How can a small protein cover exposed aromatic rings while also satisfying the charged side chains and loop backbone beside them? That is the problem posed by this site on the thiol:disulfide interchange protein TlpA from Hyphomicrobiales.

Target sequence: MKISAAFSRRLATLMMATAGAGFLYAGGPSGKEARAADCAGAARVAEAVKDLAKGEVAAMNISKAPEKLPDYAFNDPDGKQVSLAAFRGKTVLLNVWATWCVPCRAEMPELDKLQGEFGSDKFQVVVVNIDTSRPERPKKFFEETGVKALTLYADPKANIFYELKQSGKALGLPVTMLLDPEGCQIGLMNGPAAWHSADAKALVTKAVEAAGR

Starting binder, a helical protein of 94 residues: SVEELLKELMEIIEDGDEYIEKEGEGEEADKLASLFARAFVSIILGVSEKSIKLMDKIIKILEKKKSPMAKEVLKKAKEQRKKVVEEYEKIKNQ

Predicted complex (target, then binder):
Amino acid sequence: MKISAAFSRRLATLMMATAGAGFLYAGGPSGKEARAADCAGAARVAEAVKDLAKGEVAAMNISKAPEKLPDYAFNDPDGKQVSLAAFRGKTVLLNVWATWCVPCRAEMPELDKLQGEFGSDKFQVVVVNIDTSRPERPKKFFEETGVKALTLYADPKANIFYELKQSGKALGLPVTMLLDPEGCQIGLMNGPAAWHSADAKALVTKAVEAAGR
Amino acid sequence: SVEELLKELMEIIEDGDEYIEKEGEGEEADKLASLFARAFVSIILGVSEKSIKLMDKIIKILEKKKSPMAKEVLKKAKEQRKKVVEEYEKIKNQ
Repeated sequence: MKISAAFSRRLATLMMATAGAGFLYAGGPSGKEARAADCAGAARVAEAVKDLAKGEVAAMNISKAPEKLPDYAFNDPDGKQVSLAAFRGKTVLLNVWATWCVPCRAEMPELDKLQGEFGSDKFQVVVVNIDTSRPERPKKFFEETGVKALTLYADPKANIFYELKQSGKALGLPVTMLLDPEGCQIGLMNGPAAWHSADAKALVTKAVEAAGR
Repeated sequence: SVEELLKELMEIIEDGDEYIEKEGEGEEADKLASLFARAFVSIILGVSEKSIKLMDKIIKILEKKKSPMAKEVLKKAKEQRKKVVEEYEKIKNQ
């Protein structure tokens, strides 16, 4: 896959520069104690991994009080609707991306390698494409770059992105979230990462091990 | 609404990215790509005078292009600028 270096640099720089800004008001009805009790396992996982959000994954914010995400809906490669509920039982690295997002394209081979090495009944990288008007482009990108381990999920209305923006979680693209087996948010990252780095692997390994207790 | 602005701008960016890929050349293509990304982020962070200025720069570049693809993107960008201004005026008057 050829990526325009000039387009890559401009988009990547801008997306990364804004990563830390918009999280100040996320306190709404999700603060009920019954919701917090649903994520006790995630709190244990978050504590276990808090010092591993470093180096290449330092931009991941580890939740101090994990909460269960909505069951965001999107399509599998055959166009069948699925949701986050389909991945219960697995630690999930959820990634939202678009083909026009240069840092998204840049990190996708790293996500593919991570899935190829760590994918199992206990862990899955879930990438959700949000291209709205050219749905053939993400498939072409996977073919051209040799992405083989990842499943291409899609939300052609981009609803998952707007829900994440509305809740203060998405500040741009890419946005990546680490979820425990019950769908509780362990971590949130705005911007790209080297997902096959030693730092990323250590984070994922520990998250999966801690969730297995 | 800001959500509607972002949805429409995303479609414009997709069309602009296609134009850049097929016909874009040199420094001006790089500049156009950067301006689209900056406009998108500016609206996410809050519609402002900066958002309007970024749209103006996009329009200025596209107005110089003769391509049918560039003309289609230009038409959409002009419509989007008007909506960005309308949204900014609502915010300023609150």

Every structure and binding effect described here is predicted by computation, not measured. Each step changes the incumbent, the best binder so far, and is judged against it.

Q: What do E14F, S34N and A37L do?

A: Computed binding drops sharply. Binder Glu14 originally lies against target Trp100 and hydrogen-bonds to target Thr132 and Ser133, while positions 34 and 37 lack steady contacts. Phenylalanine cannot make those bonds, a plausible cause, but the variant cannot be placed reliably.

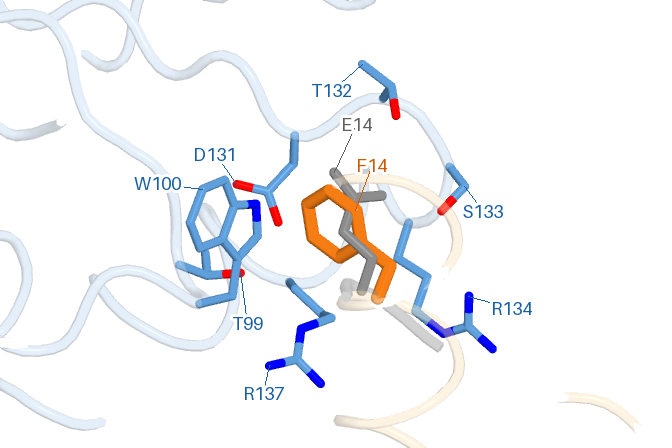
E14F overlaid on the earlier pose near target Trp100, Thr132 and Ser133, with the old side chain gray, the new orange and target residues blue. Here and below, any dashes link polar atoms that lie close in one sampled model; a bond that most other predictions lack is treated as absent in the text.

Q: What about E14K, A37Y and F40I?

A: The predicted loss is large. Lysine reverses the charge at binder position 14, and isoleucine removes a ring that rested on target Trp100 and Phe161. Either could matter, though the new contacts are uncertain.

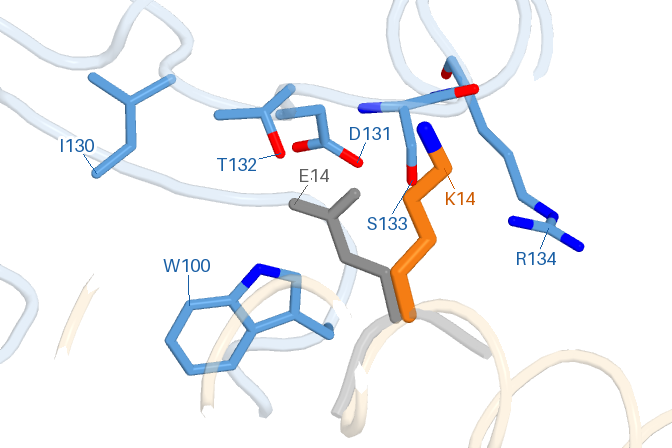
E14K overlaid on the earlier pose beside target Asp131, Thr132 and Ser133.

Q: How do D17R, I20H and L45Q fare?

A: The variant ranks far lower, with no dependable bound structure. Of the residues replaced, only Asp17 has steady contacts, touching target Trp100 and forming a salt bridge with target Arg137. Arginine may turn that attraction into repulsion.

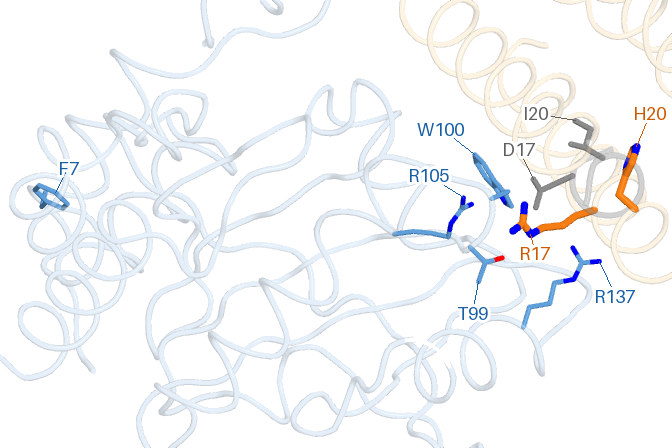
D17R and I20H with target Trp100, Arg105 and Arg137.

Q: What follows from D15E, E18Q and L45F?

A: The predicted effect is strongly negative. Binder Asp15 pairs with target Arg134, and binder Glu18 with target Arg134 and Arg137. Glutamine gives up one of those charges, but without a trustworthy placement the cause stays open. The starting design remains the incumbent.

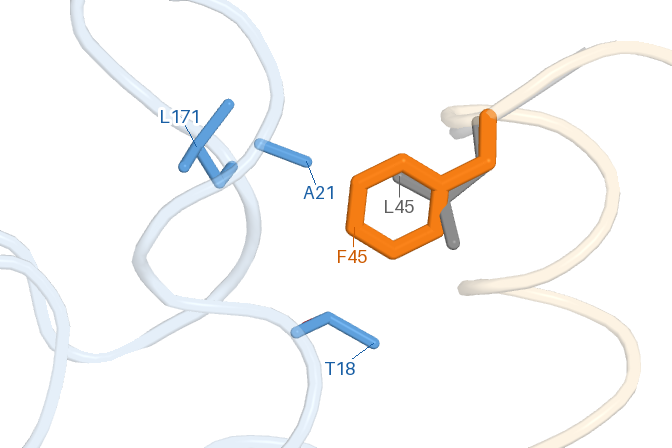
L45F overlaid on the earlier pose near target Thr18, Ala21 and Leu171.

Q: What does E3D do alone?

A: Computed binding goes up greatly, making this the incumbent. Binder Glu3 only grazes target Tyr162, whereas Asp3 forms a salt bridge with target Lys165 and a hydrogen bond with target Gln166. The shorter side chain apparently positions the same charge better, outweighing a lost bridge between binder Glu18 and target Arg137.

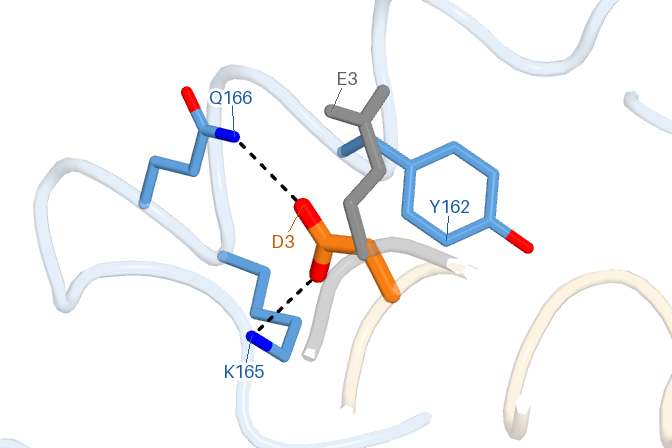
E3D with target Tyr162, Lys165 and Gln166.

Q: What happens with K7E, E11D and I44L?

A: A large predicted loss follows. Binder Lys7 packs against target Tyr162, while Glu7 makes a backbone hydrogen bond to it instead. Binder Asp11 gains a hydrogen bond to target Thr132, and Leu44 keeps the target partners of Ile44: Phe161, Lys165 and Leu171. Lost packing at position 7 may contribute, but the contacts do not clearly explain the drop.

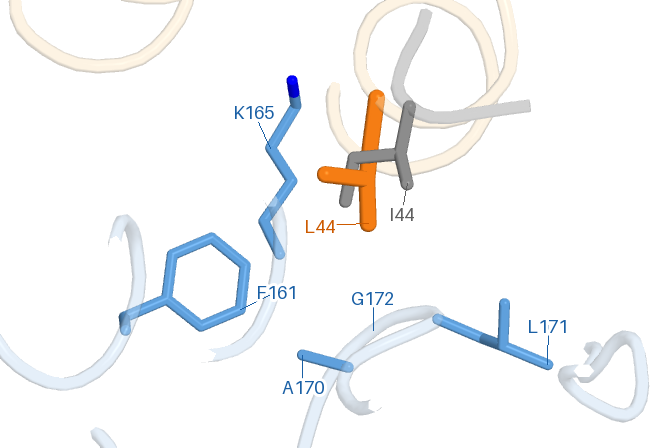
I44L with target Phe161, Lys165 and Leu171.

Q: And K7A with E14G?

A: By the model, this design is much less likely to bind, and its position is unresolved. Alanine trims the side chain that lay on target Tyr162. Glycine removes the carboxylate that held target Thr132 and Ser133, and may also loosen the binder's first helix.

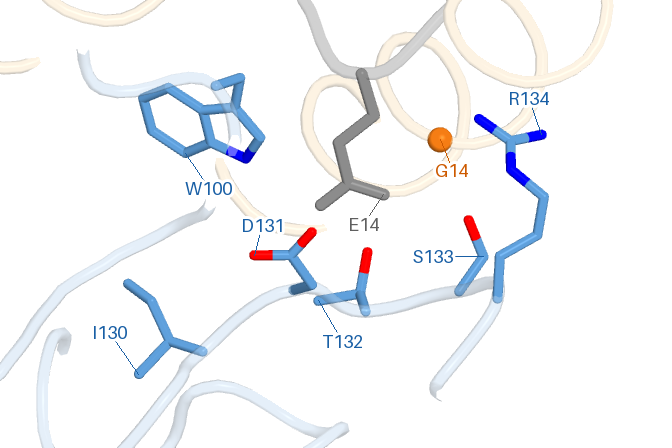
E14G with target Trp100, Thr132 and Ser133.

Q: Where do L6M, E14R and F40K rank?

A: Far below the incumbent. Binder Leu6 contacts target Tyr162 and Lys165, and methionine is a mild substitute. Likelier culprits are the positive charges replacing binder Glu14 and Phe40, both neighbours of target Trp100, although no credible complex emerges to confirm this.

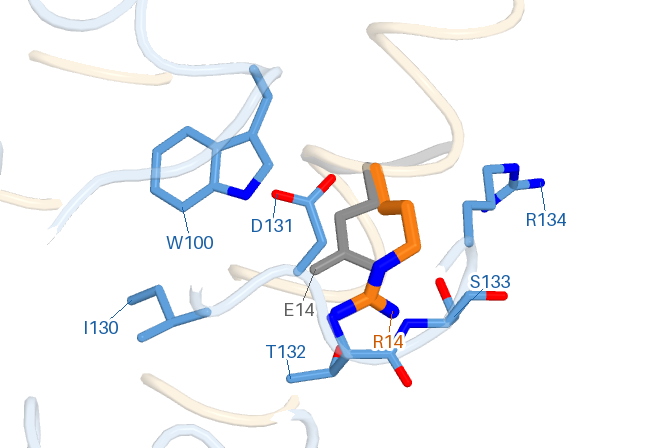
E14R overlaid on the earlier pose near target Trp100, Asp131 and Arg134.

Q: What is the effect of E11F, E14D and E18Q?

A: Computed binding falls steeply, and the docking is uncertain. Binder Glu11 only brushes target Thr132, while Glu18 has a salt bridge to target Arg134 that glutamine cannot keep. Binder Asp14 retains its charge but may be too short to reach the target loop.

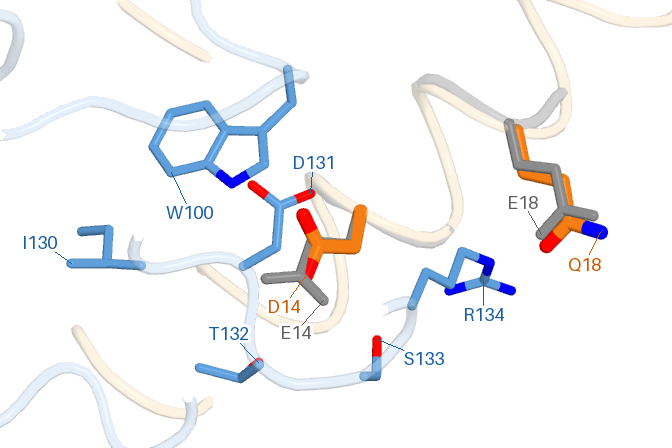
E14D and E18Q overlaid on the earlier pose near target Thr132, Ser133 and Arg134.

Q: How do D3E, E18D and A37S compare?

A: They rank much lower. Binder Asp18 bridges target Arg134 and Arg137, and binder Ser37 gains a hydrogen bond to the backbone of target Trp100. However, restoring Glu3 forfeits the links to target Lys165 and Gln166, probably undoing the earlier gain. Binder Met10 and Glu14 also lose some packing.

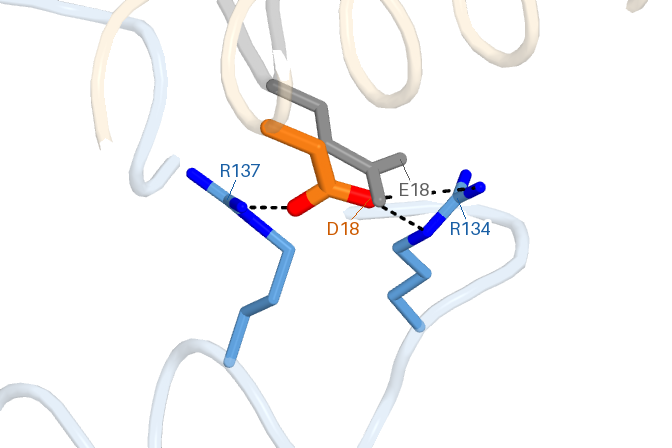
E18D with target Arg134 and Arg137.

Q: What comes of D3Y and E21Y?

A: The predicted effect is heavily negative. Binder Tyr3 leans on target Tyr162, and binder Tyr21 touches target Met1 and hydrogen-bonds to target Glu144. These contacts seem a poor exchange for the salt bridges those positions made to target Lys165 and Arg137.

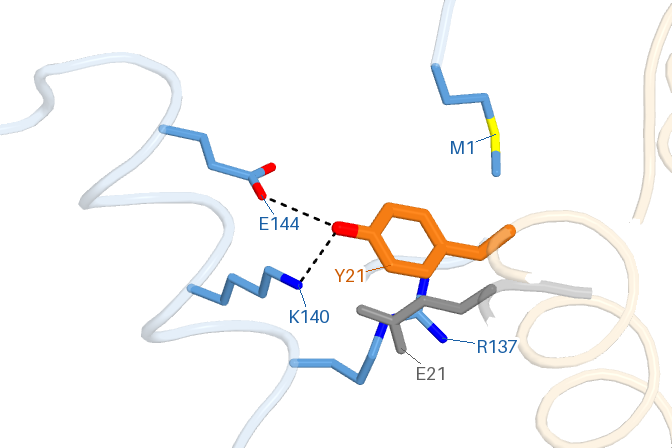
E21Y with target Met1, Arg137, Lys140 and Glu144.

Q: What do D15E, E18L and I44V bring?

A: A predicted gain, and all three carry forward. Binder Glu15 keeps the salt bridge to target Arg134, while Leu18 packs against that arginine without a charge. The smaller Val44 retains its predecessor's partners, and binder Leu45 now reaches target Leu171. Better nonpolar fit may be responsible, but no single change can be credited.

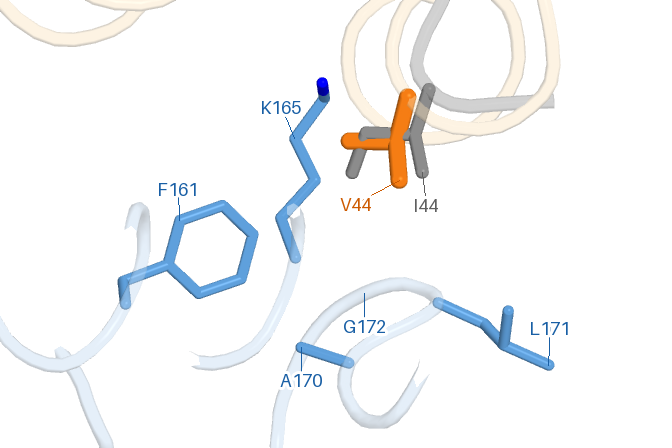
I44V with target Phe161, Lys165 and Leu171.

Q: How does the design respond to A37H and V41N?

A: It is more likely to bind, by the model, and becomes the incumbent. Binder Ala37 and Val41 hardly engage the target. His37 now rests on target Cys101 and Pro103, Asn41 on target Gly172, and both hydrogen-bond to the backbone of target Leu173. Satisfying exposed backbone plausibly helps. Elsewhere, binder Glu21 gains a bridge to target Lys140, while binder Glu15 and Asp17 lose bridges to target Arg134 and Arg105, respectively.

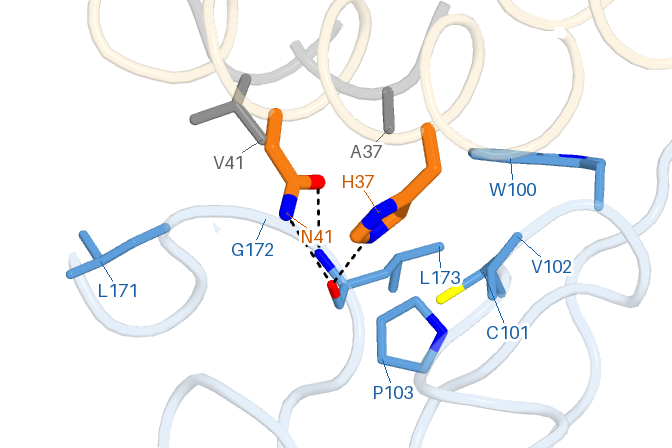
A37H and V41N with target Cys101, Pro103, Gly172 and Leu173.

Q: What about V2S with L18E?

A: Computed binding is essentially unchanged, so the incumbent stays. Binder Ser2 turns a glancing contact with target Lys165 into a hydrogen bond, while Glu18 loses most of leucine's contact with target Arg134. The effects may cancel.

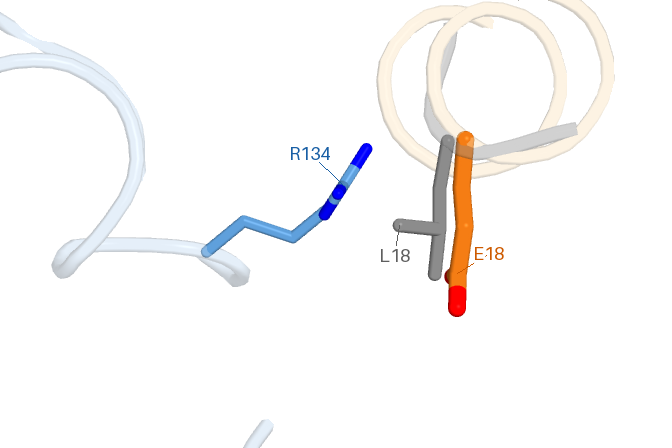
L18E with target Arg134.

Q: What results from F36L, H37D and V44I?

A: Computed binding goes down, and the binder sits differently. Binder Asp37 abandons histidine's partners and hydrogen-bonds to the backbone of target Thr132 and Ser133, near the like charge of target Asp131. Binder Ile44 trades target Leu171 and Gly172 for Tyr162, and position 36 still lacks steady contact. Losing the histidine's anchorage may drive the shift.

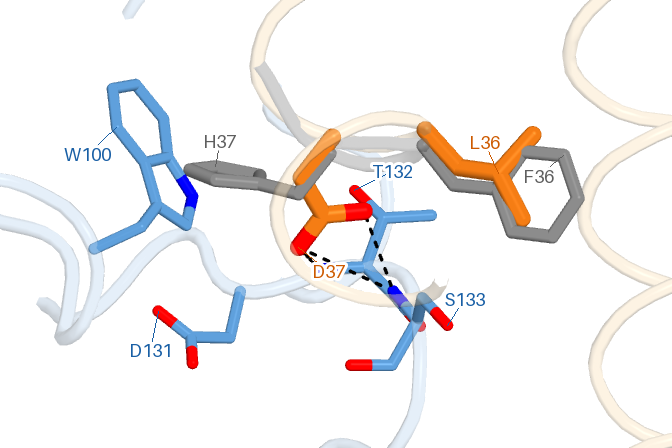
H37D and F36L, with the old binder overlaid on the new pose, near target Trp100, Asp131, Thr132 and Ser133.

The best design carries E3D, D15E, E18L, A37H, V41N and I44V. It ranks far above the start, with a confidently predicted interface.

Final sequence: SVDELLKELMEIIEEGDLYIEKEGEGEEADKLASLFHRAFNSIVLGVSEKSIKLMDKIIKILEKKKSPMAKEVLKKAKEQRKKVVEEYEKIKNQ

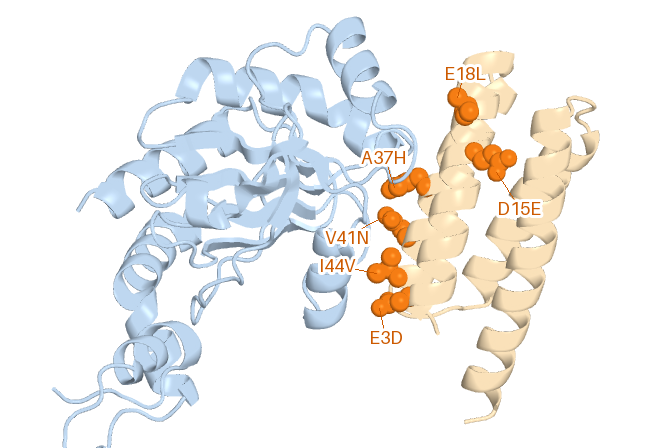
The final complex, with the target pale blue, the binder pale orange and side chains that differ from the start as orange spheres.

The predictions favor a nonpolar centre, with binder Met10, Ile13 and Phe40 around target Trp100, and binder Val44 and Leu45 against target Leu171. Binder Leu6, Lys7 and Leu18 add packing along the first helix.

They also favor precisely placed acids on that helix: a short Asp3 for target Lys165, Glu14 for target Thr132 and Ser133, and Asp17 and Glu21 for target Arg137. On the binder's second helix, His37 and Asn41 supply hydrogen bonds to the backbone of target Leu173. Only E3D is tested alone, so the other preferences are inferred from grouped changes and contacts.

The predictions argue against replacing binder Glu14, even with aspartate, removing the ring at position 40, or giving up the acids at 3, 17 and 21. Every variant that does so shows a large predicted loss.